A lysine on one of the target's strands lay where two loops of the starting nanobody met, paired with an aspartate from CDR3 and flanked by residues of CDR1. The target was a DUF2845 domain-containing protein from an unclassified Dyella, possibly just one domain of it. All structures and effects on binding were computed, and none was measured.

Target: MRRLVLMSVLALASVAAHAASTLRIGSQVLTVGESASRAIQLLGEPSFKEPIETRHGGYVGQRWQYQRENSQVTTLTVIGGKVTKIEELSN

Starting nanobody: QVQLQESGGGLVQPGGSLRLSCAASGSISSNDLMGWYRQAPGKQREPVAISGPGGLAIYAEPVKGRFTISRDNAQNKVYLQMNSLKPEDTAVYYCWLLEDGSTIASWGQGTQVTVSS

Co-folded model of the target and the binder:
Amino acid sequence: MRRLVLMSVLALASVAAHAASTLRIGSQVLTVGESASRAIQLLGEPSFKEPIETRHGGYVGQRWQYQRENSQVTTLTVIGGKVTKIEELSN
Amino acid sequence: QVQLQESGGGLVQPGGSLRLSCAASGSISSNDLMGWYRQAPGKQREPVAISGPGGLAIYAEPVKGRFTISRDNAQNKVYLQMNSLKPEDTAVYYCWLLEDGSTIASWGQGTQVTVSS
Repeated sequence: MRRLVLMSVLALASVAAHAASTLRIGSQVLTVGESASRAIQLLGEPSFKEPIETRHGGYVGQRWQYQRENSQVTTLTVIGGKVTKIEELSN
Repeated sequence: QVQLQESGGGLVQPGGSLRLSCAASGSISSNDLMGWYRQAPGKQREPVAISGPGGLAIYAEPVKGRFTISRDNAQNKVYLQMNSLKPEDTAVYYCWLLEDGSTIASWGQGTQVTVSS
């Protein structure tokens, strides 16, 4: 009798992120190039922020992760106060 | 990892132009983010321009309309064309590259731009 309960990690391996130029939030849209403050206005504070740094610790920007409904995850790359990339993780 | 080398800086009069180049030691993908930061003496490092997928180009407000970022992925280079230069543009300009899917960026050594009479 085996227990494979530990393999929540396996489900993650089957999911792919999709880059997009826009993100629809209800009747509104966030577009790549818009401000980080616009992103907070539409999506609120991110669930998680991860710094983007050089090998020597120089700061470049952040990745903002949003836990969306239906187990969707949206990741924004924020550099210079602007949204530079939108990635949607679909299940 | 990818190494970056900036060039093209120098001394220029107000109103003049310079073209900065950044050569990468490895391949640049169309999905990579690249850009320029600058740091003036005694100031915090600040963003200047960002190039991204699908022809994305984002500029800091002080340089909009004067600076143009471009890239040549086949030659592993990114450029910053700087027109109508002002004394306030005096800084060390740093190129950076963020490979798609990475949280670790490459950063160059910088090239000095001085705008003075």

Residues are numbered sequentially along each chain, without an antibody scheme. The lysine was target K85 and its partner was binder D100. All mutations were in the binder, and each mutant was compared with the parent, meaning the best design up to that point.

L33V shortened a CDR1 leucine that rested against target T77, T84 and K85. Predicted binding was unchanged. The valine reached only K85, so the contacts with the threonines seemed dispensable. The starting design remained the parent.

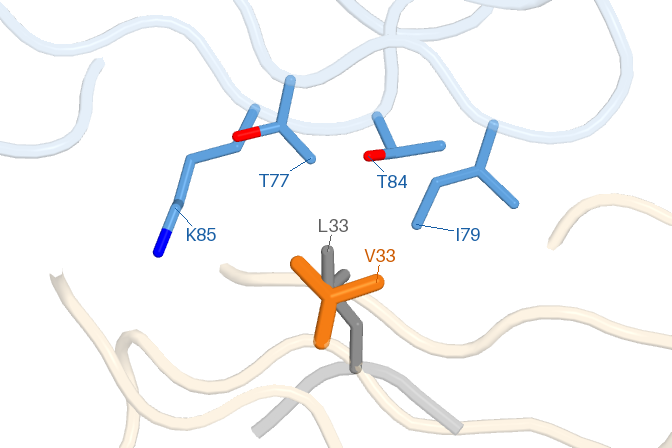
L33V beside target T77, I79, T84 and K85, with the old side chain in gray, the new one in orange and target residues in blue. Throughout, dashed lines are the polar contacts of just the one model drawn; the discussion ignores those that don't recur across predictions.

T103L replaced a CDR3 threonine that lay against target E50 and formed a backbone-to-backbone hydrogen bond with target E53. The mutation improved predicted binding. Leucine kept both interactions and also reached target R63, while binder Q1 gained a hydrogen bond to target R55. The longer side chain probably covered more of the aliphatic stems of the charged residues. This mutant became the parent.

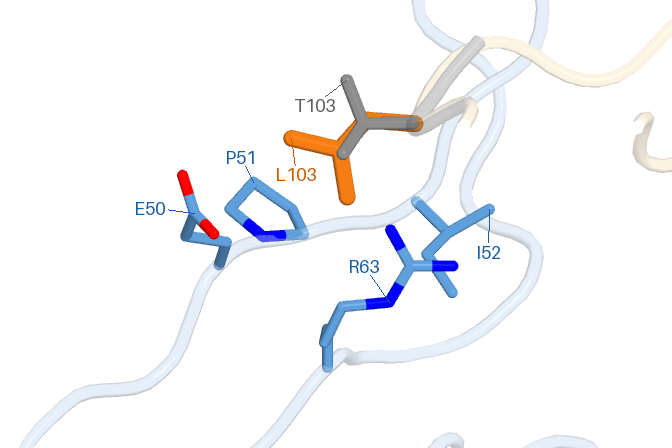
T103L with target E50, P51, I52 and R63.

G101Y put an aromatic ring on a CDR3 glycine that only grazed target R63. Predicted binding was greatly reduced. The tyrosine did find target A17 and E87, but these contacts may have come at the cost of a loop shape that glycine adopts more easily. G101 was retained.

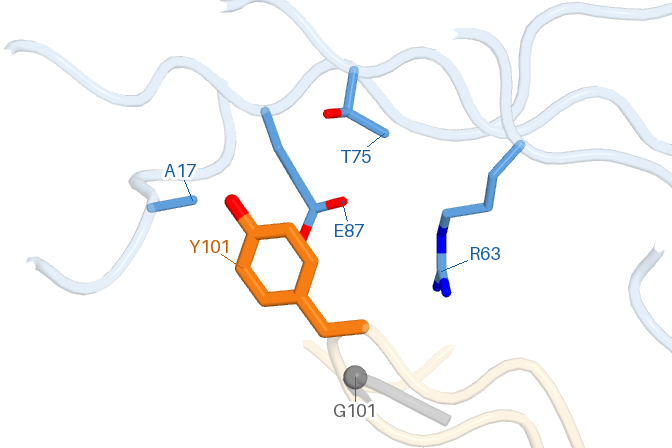
G101Y with target A17, R63, T75 and E87.

L103K introduced a positive charge where leucine touched target E50 and R63 and bonded through its backbone to E53. This left predicted binding about the same. Lysine lay along E50 and formed a salt bridge with it, but the R63 contact and the E53 bond were lost. Gain and loss may have cancelled, and leucine stayed.

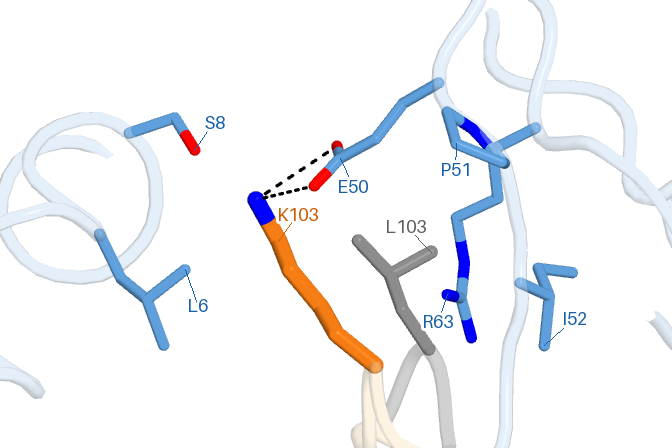
L103K with nearby target residues, including E50, I52 and R63.

S102G removed the side chain of a CDR3 serine whose backbone was hydrogen-bonded to target R63. Predicted binding was reduced, and the mutant was dropped. The bond survived, so the contacts did not explain the result. A second consecutive glycine may have made the loop too flexible.

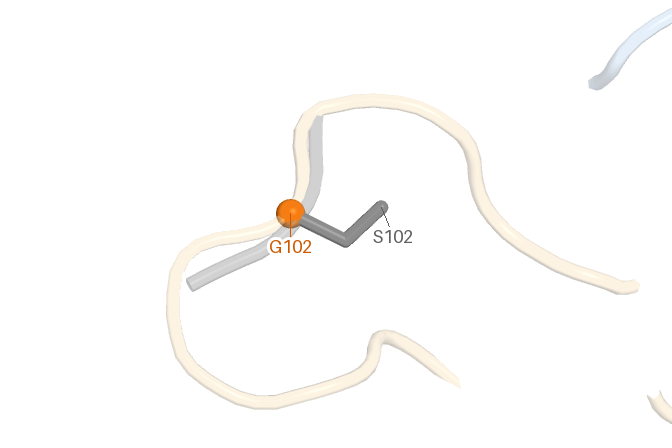
S102G, with no target residue close enough to be drawn.

G101N placed a small polar side chain on the glycine that skimmed target R63. The mutant showed reduced predicted binding and was set aside. Asparagine only brushed target R63 and E87. With tyrosine also disfavored, the likely explanation was that this part of the loop preferred no side chain.

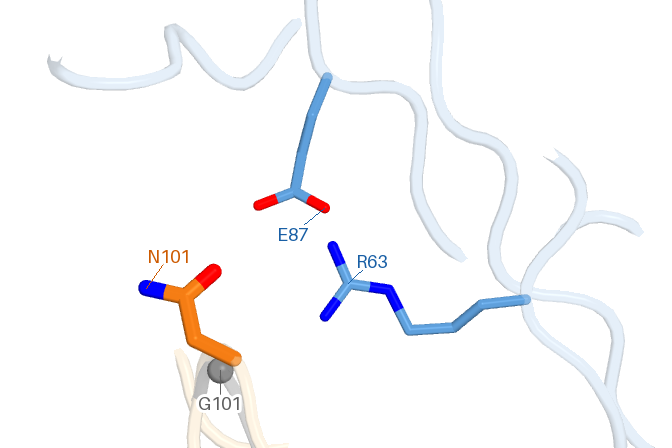
G101N with target R63 and E87.

S106T added a methyl group to a CDR3 serine that had no lasting contact with the target. Predicted binding was reduced. Threonine made no stable contact either, leaving no clear cause at the interface, although its branching might have disturbed the neighboring backbone. Serine was kept.

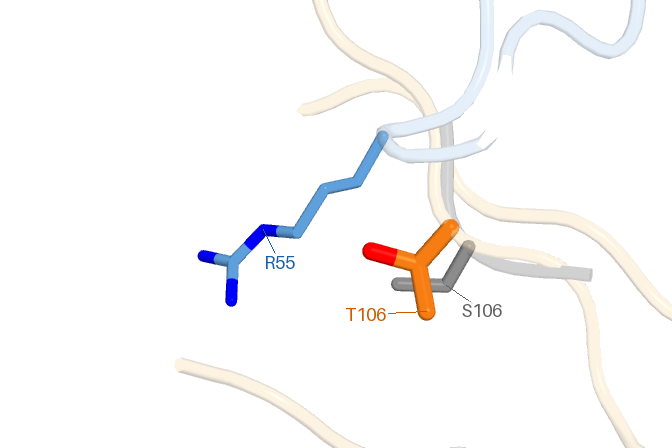
S106T with target R55.

I104H exchanged a CDR3 isoleucine that leaned on target R55 for a polar ring. A large reduction in predicted binding followed. Histidine lost R55 and came only into glancing contact with target E53 and T54. A branched aliphatic group probably suited the arginine's hydrocarbon stem better, and it stayed in the parent.

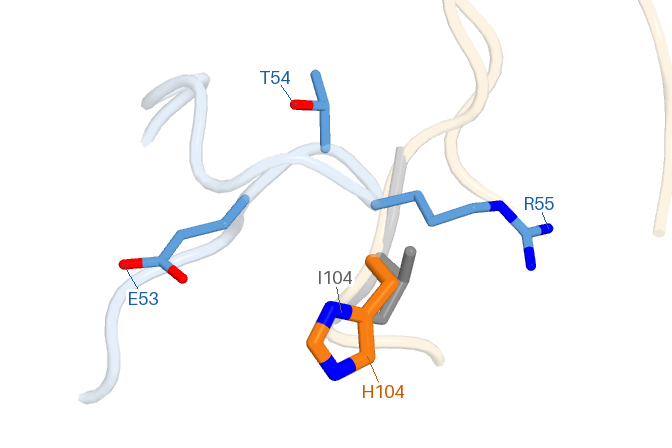
I104H with target E53, T54 and R55.

L103E brought a negative charge to the leucine's place against target E50 and R63, beside the backbone bond to E53. Predicted binding was essentially unchanged. Glutamate lost those interactions and sat close to the like charge of E50, while binder I104 picked up target T54. The contacts did not explain this tolerance, but charge seemed to matter little here, since lysine had fared similarly. Leucine was again retained.

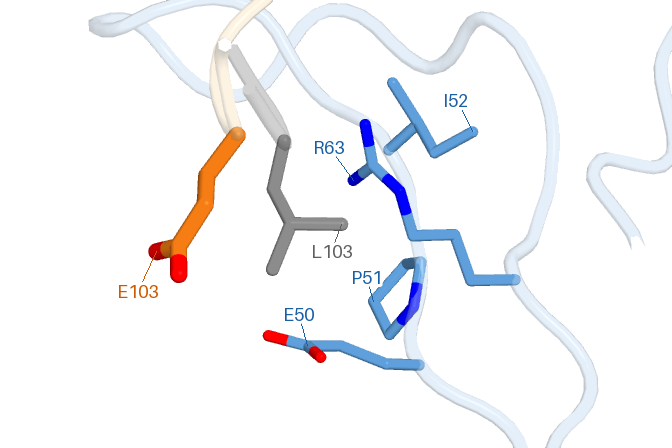
L103E with target E50, P51, I52 and R63.

N31L made a CDR1 asparagine hydrophobic at a position whose backbone was hydrogen-bonded to target K85. The mutation reduced predicted binding. That bond persisted and leucine added no contact, while the bond from binder S102 to target R63 disappeared. The effect may have been indirect, through loop positioning. The parent kept N31.

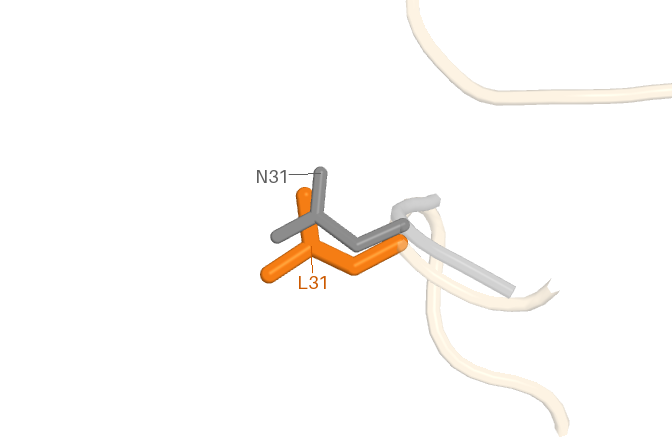
N31L, with no target residue near enough to be shown.

L33I moved the branch point of the CDR1 side chain lying on target T77, T84 and K85. There was no appreciable change in predicted binding. Isoleucine traded T84 for target I79, and binder Q1 and W107 lost contacts with target R55 and V60, respectively. As with valine, the exact aliphatic shape appeared unimportant, and the parent stood.

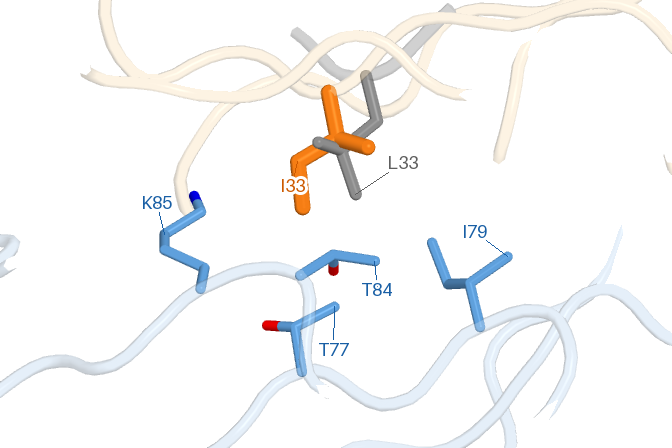
L33I with target T77, I79, T84 and K85.

G54L added a hydrophobic side chain to a CDR2 glycine that made no consistent contact with the target. Predicted binding was greatly improved. Leucine settled against target A20 and S21, and its binder neighbors joined in, P53 on target A19 and K85 and L56 on target S21. Binder L33, I50 and L56 lost target T84. Covering a new patch of small loop residues probably outweighed that loss, and the mutant became the parent.

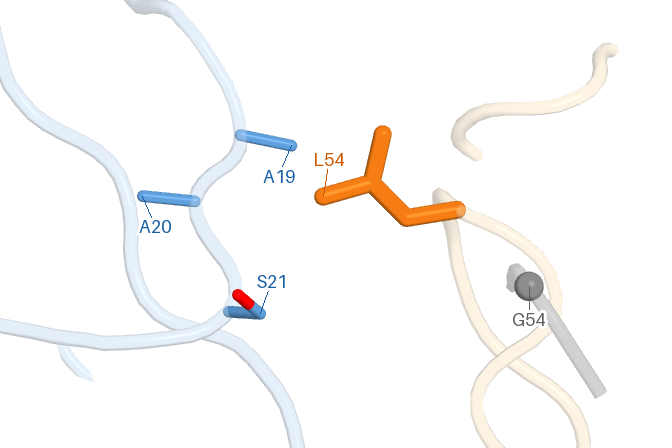
G54L with target A19, A20 and S21.

G52A and A105M were made together. The CDR2 glycine had no regular target contact, and the CDR3 alanine shared a backbone hydrogen bond with target E53. The pair improved predicted binding. A52 lightly touched target V32 and T84, while M105 kept the backbone bond and extended onto target V60 and I79. Binder L33 and I50 regained target T84, though I50 left I79 and binder E61 lost a salt bridge to target K82. Methionine may have filled a hydrophobic gap and alanine may have steadied CDR2, but their effects could not be separated. Both were carried forward.

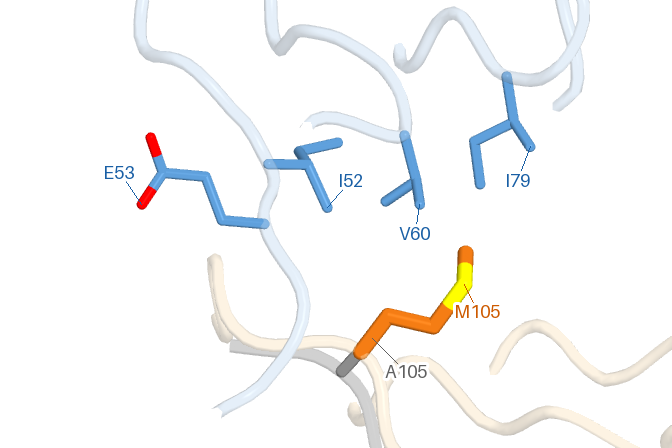
A105M with target I52, E53, V60 and I79.

L103T and M105A restored the original residues at two CDR3 positions. The leucine had touched target E50 and R63, and the methionine target V60 and I79. Predicted binding was reduced. Both positions kept their backbone bonds to target E53, but only the side-chain contact with E50 remained, and binder G101 lost its bond to target R63. Binder Y37 and I50 moved onto target I79, apparently without making up the difference. The longer side chains seemed useful as a pair, with the share of each unknown, and the parent kept both.

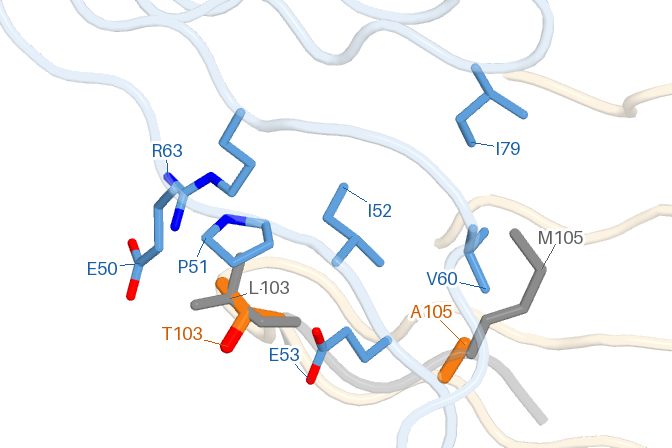
L103T and M105A with target residues including E50, E53, V60, R63 and I79.

I58N and M105L were combined next. The CDR2 isoleucine sat on target V32, G33 and T84, and the methionine covered target V60 and I79. This mutant had greatly reduced predicted binding and was discarded. It could not be placed reliably on the target, so no new contacts could be read. A polar amide may have suited the V32 patch poorly, or leucine may have fitted less well than flexible methionine.

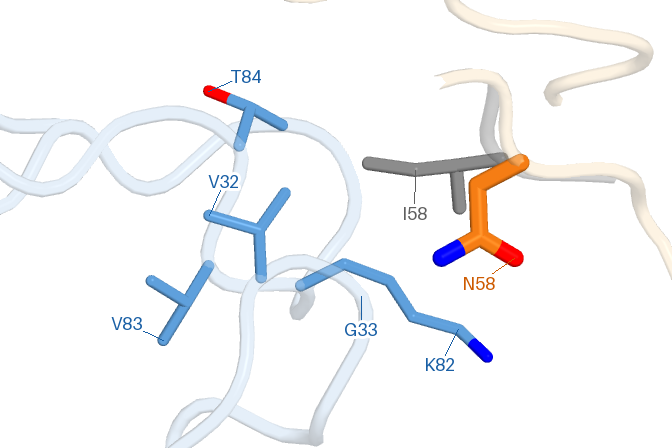
I58N laid onto the parent's pose, with target V32, G33, K82, V83 and T84.

L56A trimmed a CDR2 leucine in contact with target S21 and V32. Predicted binding held about level. Alanine just brushed V32, and binder L54 lost target S21, suggesting that these contacts were peripheral. The parent was not replaced.

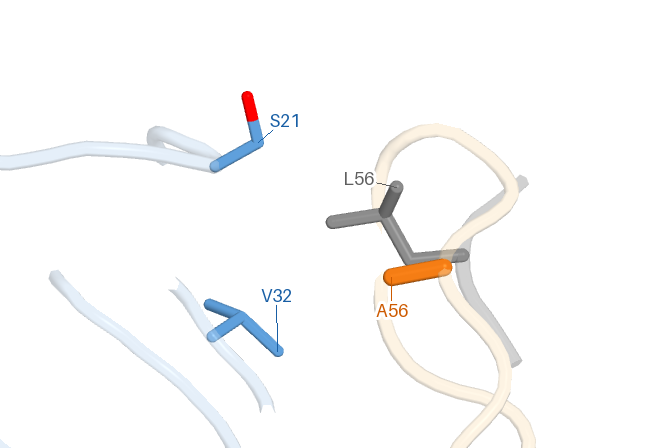
L56A with target S21 and V32.

D100W put a bulky neutral ring in place of the CDR3 aspartate, which formed a salt bridge with target K85 and lay near the like charge of target E87. Predicted binding was sharply reduced, and no dependable binding mode emerged. Loss of the salt bridge, crowding by tryptophan, or both could have been responsible. D100 stayed.

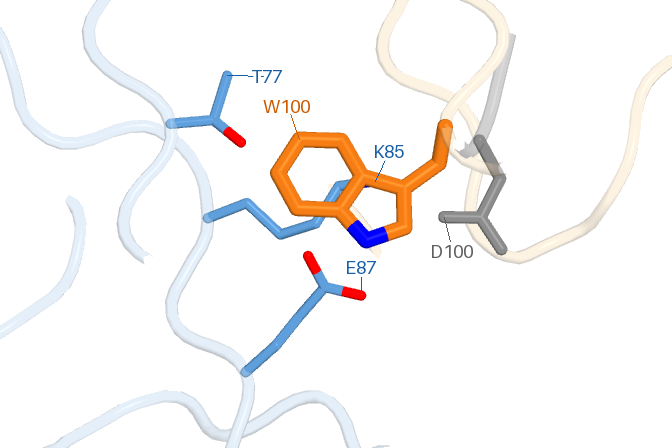
D100W superimposed on the parent's pose, with target T77, K85 and E87.

I104N substituted a small amide for the CDR3 isoleucine resting on target R55. The result was a large reduction in predicted binding, with the mutant's position on the target left uncertain. Like histidine, asparagine probably failed to provide the nonpolar surface that R55 lay against. The mutation was not kept.

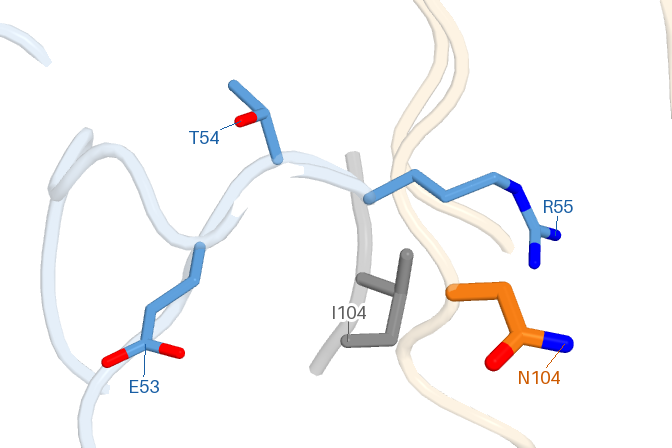
I104N overlaid on the parent's pose, with target E53, T54 and R55.

The best design overall carried G52A, G54L, T103L and A105M. Its predicted binding was greatly improved over the start, and its interface was modelled with confidence.

Final nanobody: QVQLQESGGGLVQPGGSLRLSCAASGSISSNDLMGWYRQAPGKQREPVAISAPLGLAIYAEPVKGRFTISRDNAQNKVYLQMNSLKPEDTAVYYCWLLEDGSLIMSWGQGTQVTVSS

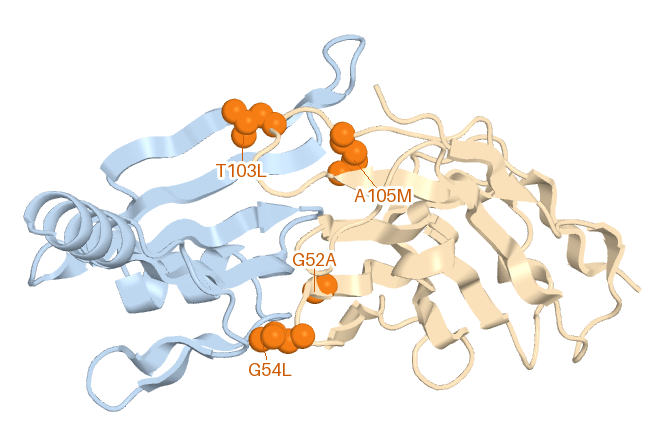
The final complex, with the target in pale blue, the binder in pale orange and the side chains that differ from the start as orange spheres.

The predictions favored a binder whose CDR3 paired with the backbone of target E53 and laid nonpolar side chains around it, with isoleucine at 104 against target R55, leucine at 103 across target E50 and R63, and methionine at 105 over target V60 and I79. Lysine or glutamate served about as well at 103, and the methionine was supported only by double mutants. Aspartate at binder position 100 supplied the charge partner for target K85. In CDR2, leucine at 54 against target A20 and S21 gave the one large predicted gain, while A52 and I58 lay by target V32 and T84, neither tested alone. Binder positions 33 and 56 tolerated smaller aliphatic residues.

The predictions disfavored polar residues at binder position 104, tryptophan at 100, either tested side chain at 101, and I58N combined with M105L. They also argued against leucine at 31, glycine at 102 and threonine at 106, even though the original side chains there made no evident contact with the target.